# Side-chain swaps in a nanobody directed at a PemK-like protein

The target is a PemK-like protein from Eubacteriales, possibly one domain of a longer chain. Its site consists of several strands, a short helix and neighbouring loops. All structures and binding outcomes here are computed predictions, not experimental measurements.

Target sequence: MITEGEIWLVNFPFEENPNQFLPRPVIVLNVDLPQILSTKVTKHDPRATDRYDTPIQYWKEANLKYPSTARVSKTVPLKLSNFIHFIGRANFNDLLKIQEMYTEFFFKHM

Starting nanobody (the binder): DVQLVESGGGLVQAGGSLGLSCAASGTDFSKLVAGWYRQAPGKQREMVATSSTDGRLTYADSAKGRFTISRDNAKNTVYLQMNSLKPEDTAVYYCNYASPEAYDDDDQYWGQGTQVTVSS

Modelled complex:
């Protein structure tokens, strides 16, 4: 069972390359089956051009390989069949910050 | 010096079967997630099946009940047995190995693909 705050390797659809569907890590923000709302994780620093990029402060305890950033603007609904491999669980404070940033992002882009 | 070579593709009639294999060399693949993906002309590359390092298997809805992924870590080989093939299974099939924490192409390896064509 997949729950909020879990970090998974998933088959992630790329907006910039619609013919590519690549394995990428995500953080699960909300589970409302059949939809699993998930935010892309990257090893790159937060971008100055995207205020919703959110650093993952406790990446080591989350079992991530590198210091990481949640790309809140790249949050998508996924299905259970997209989920490949469990990585770890986000620290509660990181999860809360990411969920807050997503709520702000969502309402700004309604 | 990492190499992934797919084989077993070809032309088959609907209802038939094909077994694909992917021979890998150049690193310790037992620590990587193995997968089969496919891409038909003009379509997005889609996951078909994956085999995680902890034994978890994942199948696309279109593959469940018809396809079986397996791996032999001693031979660095991942397999896809495809049964009850349909014309919509026609695609180039790619094997993939990815770090469990893969972030980008540097943590992943792809084969060059093998064509599967299913005639009606």
């Amino acid at each position: 069972m997949i729950t909020e705050g879990e970090i998974w390797l998933v088959n992630f659809p790329f907006e910039e390359n619609p013919n590519q569907f690549l394995p990428r890590p995500v953080i699960v923000l909300n589970v409302d089956l059949p939809q699993i709302l998930s935010t892309k994780v990257t090893k790159h620093d937060p971008r100055a051009t995207d205020r919703y990029d959110t650093p993952i402060q406790y990446w080591k305890e989350a079992n991530l390989k590198y210091p990481s950033t949640a790309r809140v603007s790249k949050t998508v609904p996924l299905k259970l069949s997209n989920f490949i491999h469990f990585i770890g669980r986000a620290n509660f404070n990181d999860l809360l910050k990411i969920q807050e940033m997503y709520t702000e992002f969502f309402f700004k882009h309604m | 010096d990492v190499q992934l070579v797919e084989s077993g593709g070809g032309l088959v009639q609907a209802g038939g079967s094909l077994g694909l294999s992917c021979a890998a060399s150049g690193t310790d693949f037992s620590k990587l997630v193995a997968g089969w993906y496919r891409q038909a002309p003009g379509k997005q590359r889609e996951m078909v099946a994956t085999s995680s390092t902890d034994g978890r298997l994942t199948y696309a809805d279109s593959a469940k009940g018809r396809f079986t992924i397996s791996r032999d870590n001693a031979k660095n080989t991942v397999y896809l047995q495809m049964n009850s093939l349909k014309p919509e299974d026609t695609a180039v099939y790619y094997c993939n190995y990815a770090s469990p924490e893969a972030y980008d192409d540097d943590d992943q390896y792809w084969g060059q693909g093998t064509q599967v064509t299913v005639s009606s």

Numbering runs sequentially along each chain rather than by an antibody scheme. Every swap is in the binder, and each trial is compared with the baseline, the best design so far.

## Trial 1

Leucine in place of Arg56, with isoleucine in place of Thr58, greatly weakens predicted binding. In the baseline, these CDR2 residues respectively lie against target Trp8 and hydrogen-bond to the target Phe83 backbone. Neither new side chain can form hydrogen bonds, which may matter, but the variant has no reliable pose to inspect. The starting design stays.

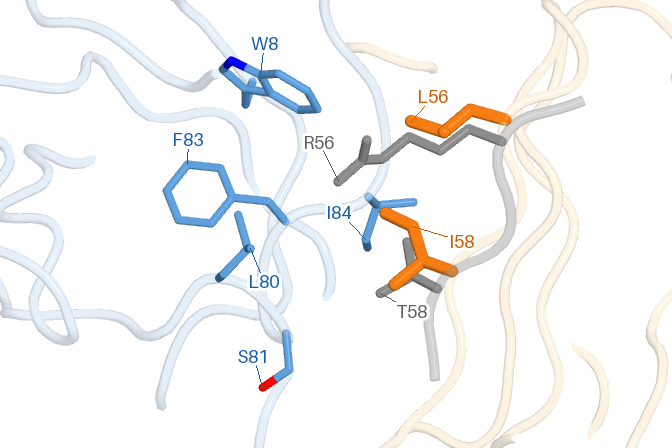
Leucine at binder position 56 and isoleucine at 58 near target Trp8, Ser81 and Phe83, with old side chains gray, new ones orange and target residues blue. Only one of the repeated predictions is pictured each time, with dashes for its possible hydrogen bonds; the description keeps to bonds found in a majority of the models.

## Trial 2

With tyrosine in place of Asp54 and glutamine in place of Glu101, modelled binding is stronger than the baseline's. In CDR2, Asp54 only grazes target His85, whereas tyrosine rests against it and hydrogen-bonds to the target Phe86 backbone. In CDR3, glutamine exchanges packing on target Lys65 for a hydrogen bond to the target Asn63 backbone. Either new bond could contribute, and both swaps are kept.

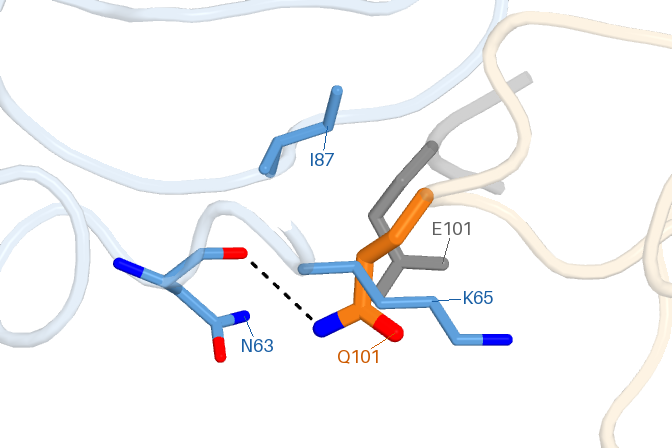
Glutamine at binder position 101, with target Asn63, Lys65 and Ile87.

## Trial 3

The effect of tryptophan in place of Thr50 and isoleucine in place of Asp104 is to reduce predicted binding. The CDR2 tryptophan retains threonine's contact with target Ile84 and adds Pro23. In CDR3, isoleucine trades a marginal contact with target Lys43 for packing against target Phe14, Leu22 and Arg24. The added contacts do not explain the decline, and the baseline stands.

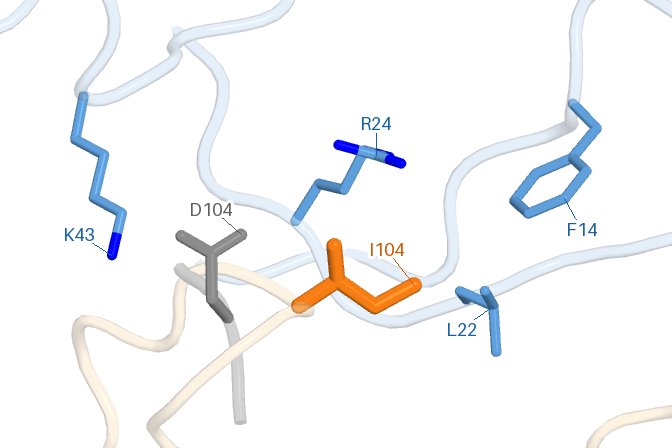
Isoleucine at binder position 104, with target Phe14, Leu22, Arg24 and Lys43.

## Trial 4

With lysine in place of Arg56 and threonine in place of Asp104, the modelled complex is less stable. The baseline arginine packs against target Trp8 and Phe83 and hydrogen-bonds to the target backbone at Leu80 and Phe83. Lysine retains only Trp8, while position 104 stays peripheral. Positive charge alone seems a poor substitute for arginine's flat, multiply bonding guanidinium group. Neither swap is kept.

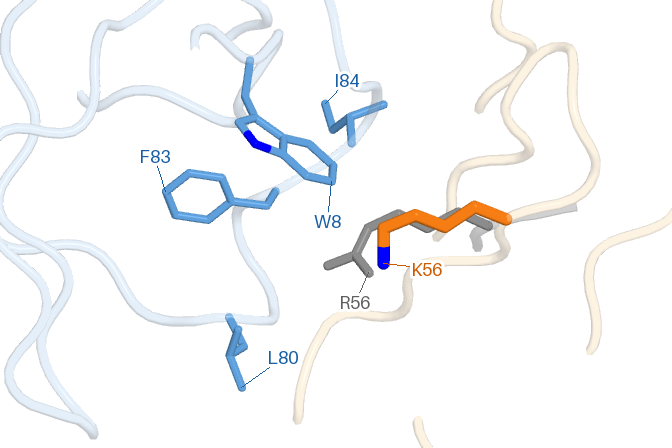
Lysine at binder position 56, with target Trp8, Leu80, Phe83 and Ile84.

## Trial 5

Phenylalanine in place of both Ala102 and Tyr103, with serine in place of Asp104, improves predicted binding. Within CDR3, Phe102 packs against target Leu9 and Pro23, where alanine merely brushes Leu9. Phe103 gives up tyrosine's hydrogen bond to target Ser68, but keeps target Pro25, Val41, Thr42, Lys43 and Tyr66 and adds Leu64. Ser104 remains marginal. Better nonpolar packing is a plausible cause, and all three swaps enter the baseline.

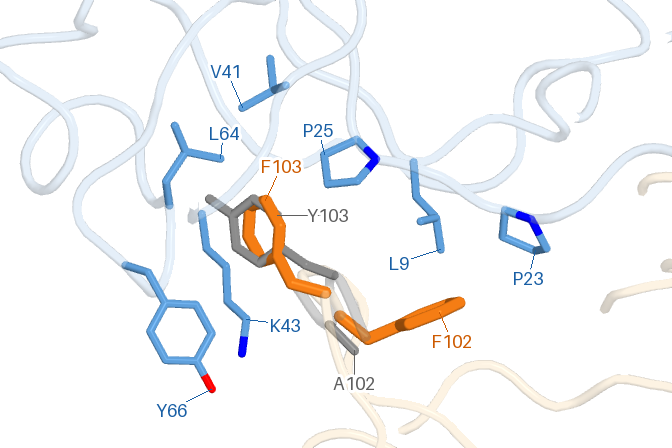
Phenylalanines at binder positions 102 and 103, with target Leu9, Pro23, Pro25, Val41, Leu64 and Tyr66.

## Trial 6

With valine in place of both Ala34 and Pro100, and alanine in place of Phe102, predicted binding is weaker than the baseline's. Position 34, in CDR1, has no stable target contact in either form, and Val100 in CDR3 meets target His85 as proline does. Ala102 loosens the packing on target Leu9 and Pro23, but the three effects cannot be separated. The baseline is unchanged.

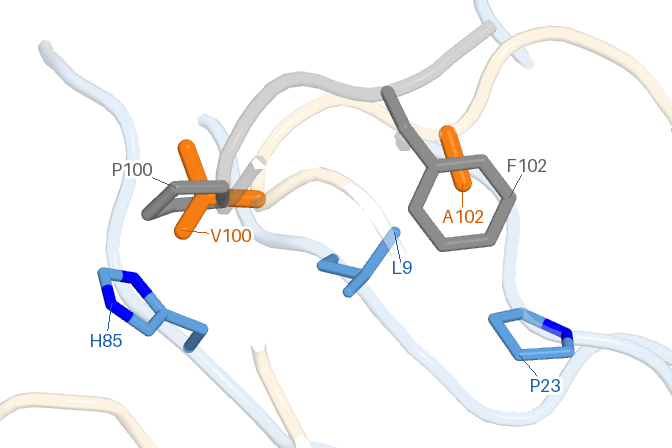
Valine at binder position 100 and alanine at 102, with target Leu9, Pro23 and His85.

## Trial 7

Serine in place of Tyr59 and valine in place of Pro100 together reduce modelled binding. Position 59, in CDR2, only skims target Ser81 before and after, and position 100 stays on target His85. Elsewhere, binder framework residues Gln44 and Met47 lose hydrogen bonds to target Gln20 and Phe21, so the cost may be indirect. Both swaps are dropped.

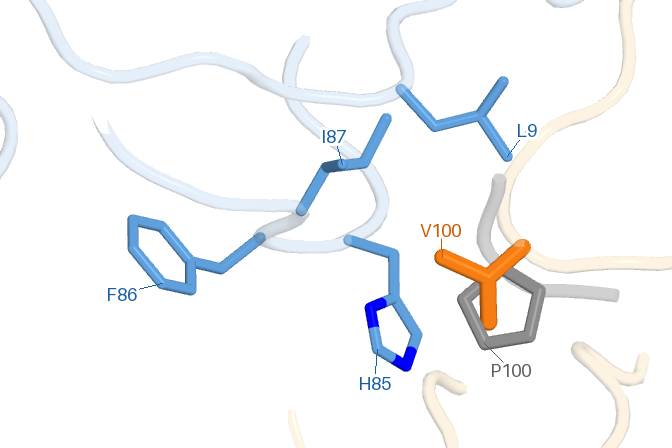
Valine at binder position 100, with target Leu9, His85, Phe86 and Ile87.

## Trial 8

With serine in place of Arg56, valine in place of Pro100 and aspartate in place of Ser104, the complex is predicted to be far less stable. No dependable pose emerges. Aspartate simply restores the starting residue, so suspicion falls more on serine, which is probably too short to reproduce arginine's contacts with target Trp8, Leu80 and Phe83. The baseline holds.

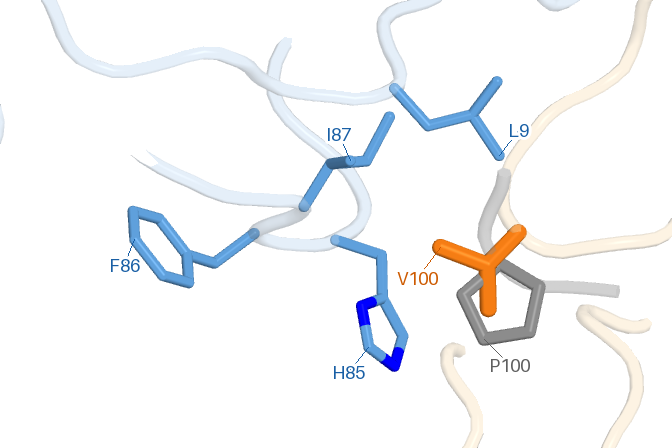
Valine at binder position 100, near target Leu9, His85 and Ile87.

## Trial 9

Lysine in place of Ser99, valine in place of Pro100 and alanine in place of Phe102 improve predicted binding. Lys99, in CDR3, just reaches target Leu9, where serine has no steady contact. Val100 stays on target His85, Ala102 loosens its packing, and binder Gln101 gains target Leu64 and a bond to the target Lys65 backbone.

Trial 6 shares these changes at positions 100 to 102, so the difference lies in having Lys99, lacking Val34, or both. The contacts do not show why. All three swaps are carried forward.

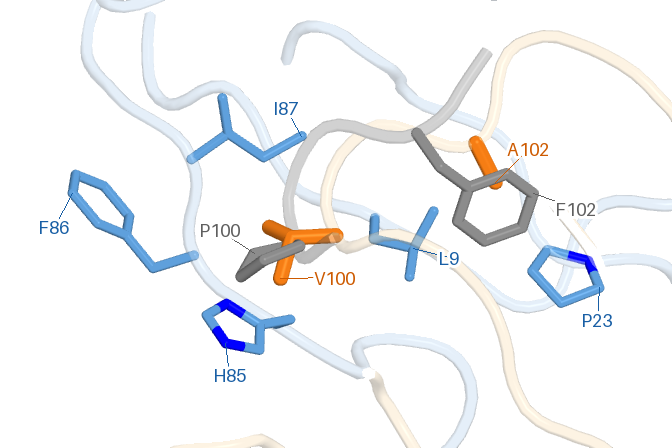
Valine at binder position 100 and alanine at 102, with target Leu9, Pro23, His85 and Ile87.

## Trial 10

With phenylalanine in place of Arg56 and leucine in place of both Asn96 and Ala98, computed binding falls below the baseline's. Phenylalanine keeps target Trp8 but cannot supply arginine's hydrogen bond to the target Phe83 backbone, a possible cause. In CDR3, Leu96 loses a faint contact with target Pro23, while Leu98 rests on that proline as alanine does. None is kept.

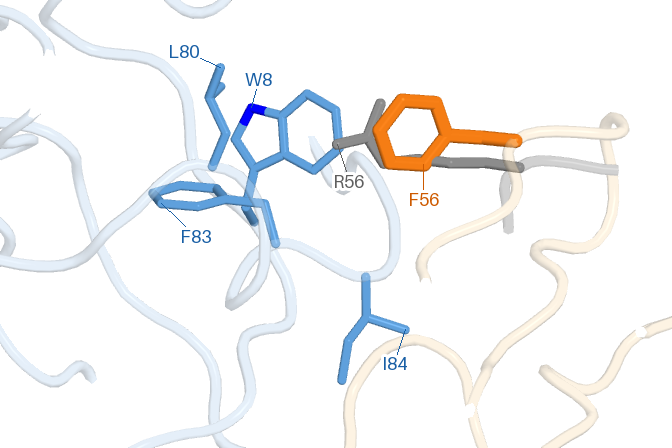
Phenylalanine at binder position 56, with target Trp8, Leu80, Phe83 and Ile84.

## Trial 11

The effect of tryptophan in place of Thr50 and serine in place of Asn96 is to improve predicted binding. The large indole spans target Pro23 and Ile84, where threonine reaches only Ile84. Ser96 loses asparagine's slight contact with target Pro23, and binder framework Tyr37 gains target Leu22 and a bond to the Phe21 backbone. Tryptophan makes the same contacts in trial 3, so its value may depend on the accompanying residues. Both swaps join the baseline.

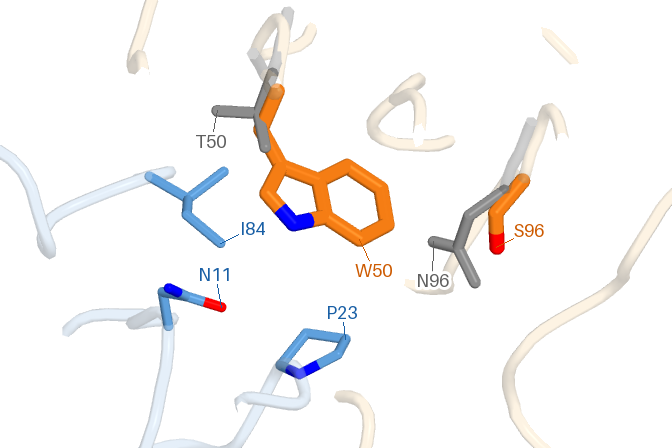
Tryptophan at binder position 50 and serine at 96, with target Asn11, Pro23 and Ile84.

## Trial 12

With methionine in place of Ser52, lysine in place of Tyr54 and phenylalanine in place of Val100, the modelled complex is much less stable. All three baseline residues lie against target His85. Crowding there, or losing tyrosine's bond to the target Phe86 backbone, could be responsible, but no trustworthy pose is available to tell. The baseline remains.

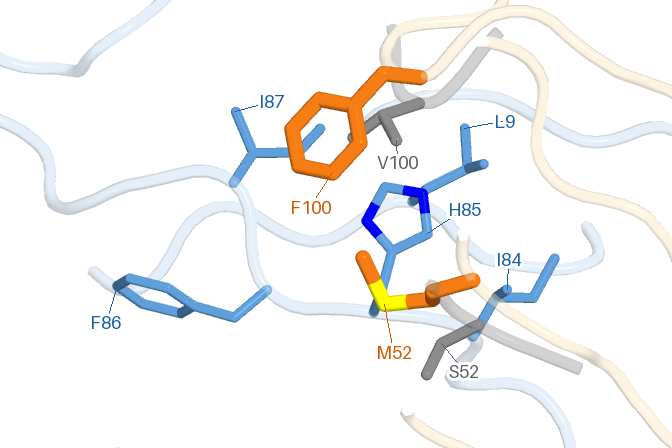
Methionine at binder position 52 and phenylalanine at 100, with target Leu9, Ile84, His85 and Ile87.

## Trial 13

Asparagine in place of Arg56, with tyrosine in place of Asp105, weakens predicted binding. Asparagine hydrogen-bonds to the target backbone at Phe83 and Ile84, but loses the Leu80 bond and the packing on Trp8 and Phe83. In CDR3, tyrosine exchanges a salt bridge with target Arg24 for contact with target Leu22. Either loss could matter, and neither swap is retained.

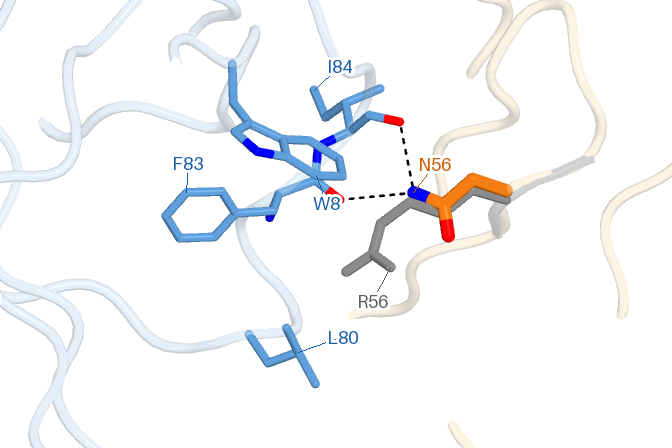
Asparagine at binder position 56, with target Trp8, Leu80, Phe83 and Ile84.

## Trial 14

With valine in place of Arg56 and glycine in place of Ser104, predicted binding is weaker than the baseline's. Short, nonpolar valine holds none of arginine's contacts with target Trp8, Leu80 and Phe83. Glycine, like serine, only grazes target Arg24, making position 56 the likelier cause. The baseline stands.

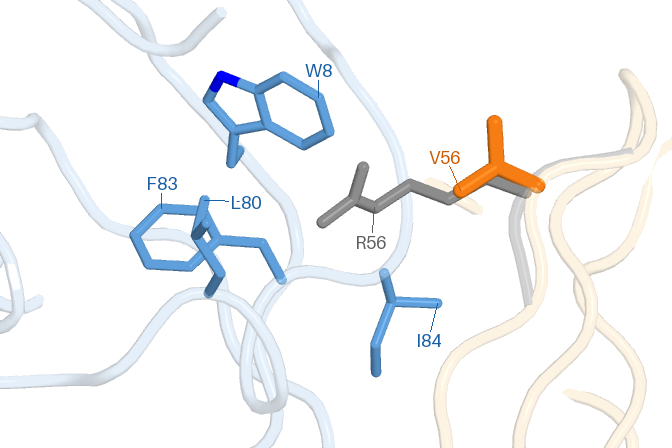
Valine at binder position 56, with target Trp8, Leu80, Phe83 and Ile84.

## Trial 15

Arginine in place of Thr53, valine in place of Ala98 and threonine in place of Asp105 sharply reduce modelled binding. In the baseline, Thr53 of CDR2 hydrogen-bonds to target His85, Ala98 skims target Pro23, and Asp105 pairs with target Arg24. Disrupting the two polar interactions may be costly, although the variant's pose is too uncertain to confirm this. All three are discarded.

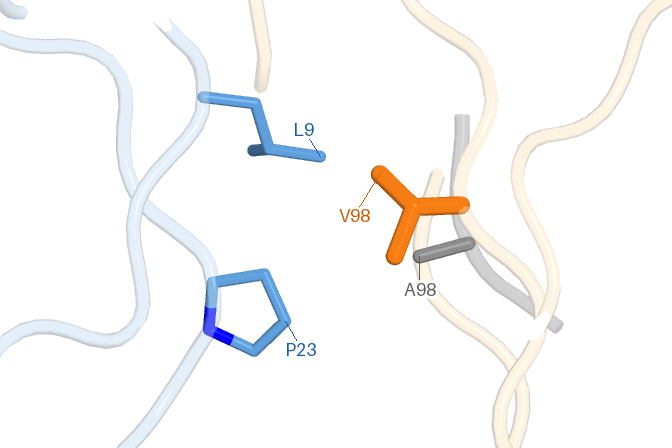
Valine at binder position 98, with target Leu9 and Pro23.

## Trial 16

With arginine in place of Tyr59, tryptophan in place of Val100 and leucine in place of Phe103, the predicted complex is far less stable. Position 59 stays peripheral, and Trp100 extends beyond target His85 to Asn63 and Ile87. Leu103 keeps target Pro25 and Tyr66 but exchanges Val41, Thr42 and Lys43 for Leu64 and Lys65. Binder Lys99 also comes near the like-charged target Lys65. These shifts suggest a displaced CDR3, and the baseline is retained.

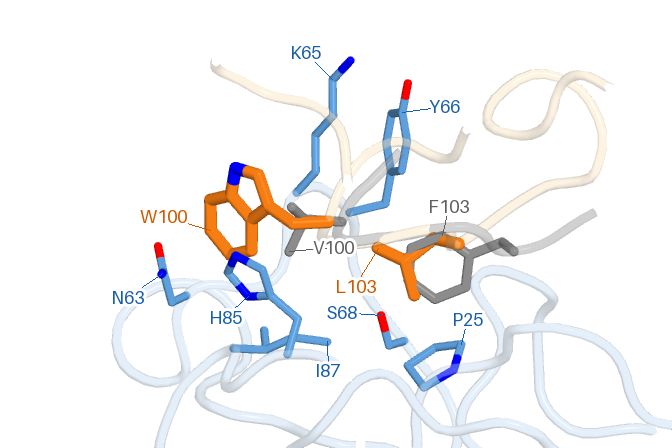
Tryptophan at binder position 100 and leucine at 103, with target Pro25, Asn63, Lys65, Tyr66, His85 and Ile87.

## Trial 17

Phenylalanine in place of Tyr54, proline in place of Ala102 and leucine in place of Gln108 greatly weaken predicted binding. In CDR3, Pro102 packs more closely on target Leu9 and Pro23, and Leu108 adds target Leu22 to glutamine's Pro23 contact. Lacking a hydroxyl, Phe54 stays on target His85 but loses the bond to the Phe86 backbone. Binder Thr53 also loses its bond to target His85. These polar losses may outweigh the added packing, and none of the swaps is kept.

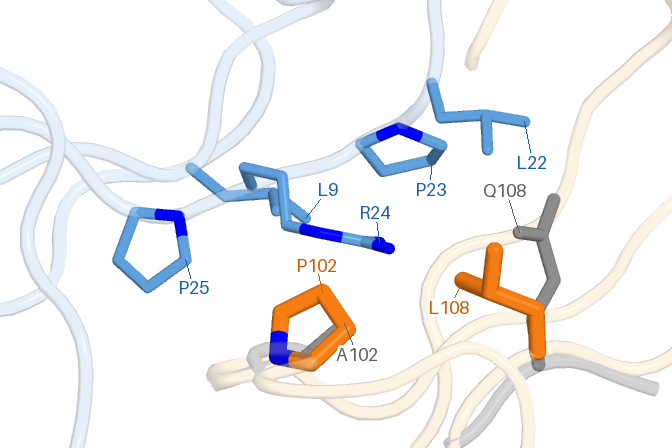
Proline at binder position 102 and leucine at 108, with target Leu9, Leu22, Pro23, Arg24 and Pro25.

## What the predictions favor

The best design comes from trial 11. It has a confidently modelled interface and is predicted to bind far better than the start, from which it differs by Trp50, Tyr54, Ser96, Lys99, Val100, Gln101, Phe103 and Ser104.

Final nanobody: DVQLVESGGGLVQAGGSLGLSCAASGTDFSKLVAGWYRQAPGKQREMVAWSSTYGRLTYADSAKGRFTISRDNAKNTVYLQMNSLKPEDTAVYYCSYAKVQAFSDDDQYWGQGTQVTVSS

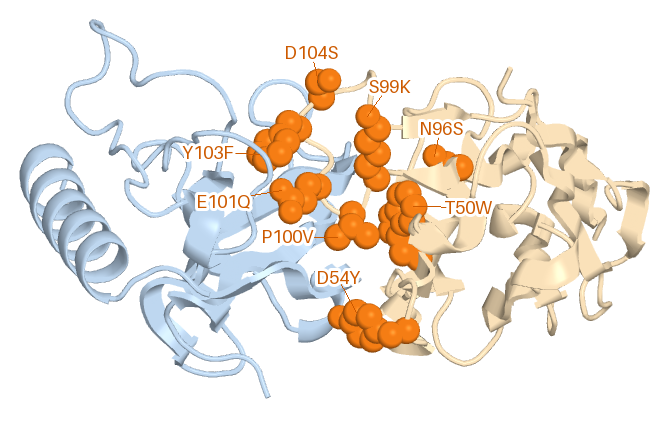
The final complex, with the target pale blue, the binder pale orange and side chains that differ from the start as orange spheres.

No swap is tested alone, so each preference is an inference. In CDR2, the predictions favor side chains that combine packing with hydrogen bonds. Arg56 covers target Trp8 and Phe83 and bonds to the nearby backbone, and every variant replacing it fares worse. Binder Thr58 also bonds to the target Phe83 backbone, while binder Tyr54 and Thr53 engage target Phe86 and His85. Binder Trp50 offers a broad nonpolar face to target Pro23 and Ile84.

In CDR3, the predictions favor a compact residue at 100 against target His85, glutamine at 101 for the target Asn63 and Lys65 backbone, and an aromatic ring at 103 among target Pro25, Val41 and Tyr66. An acidic residue at 105 complements target Arg24.

The models argue against replacing Arg56, adding bulk at 100, and giving up the hydrogen bond at 54 or the salt bridge at 105. Extra nonpolar contact alone does not reliably improve predicted binding.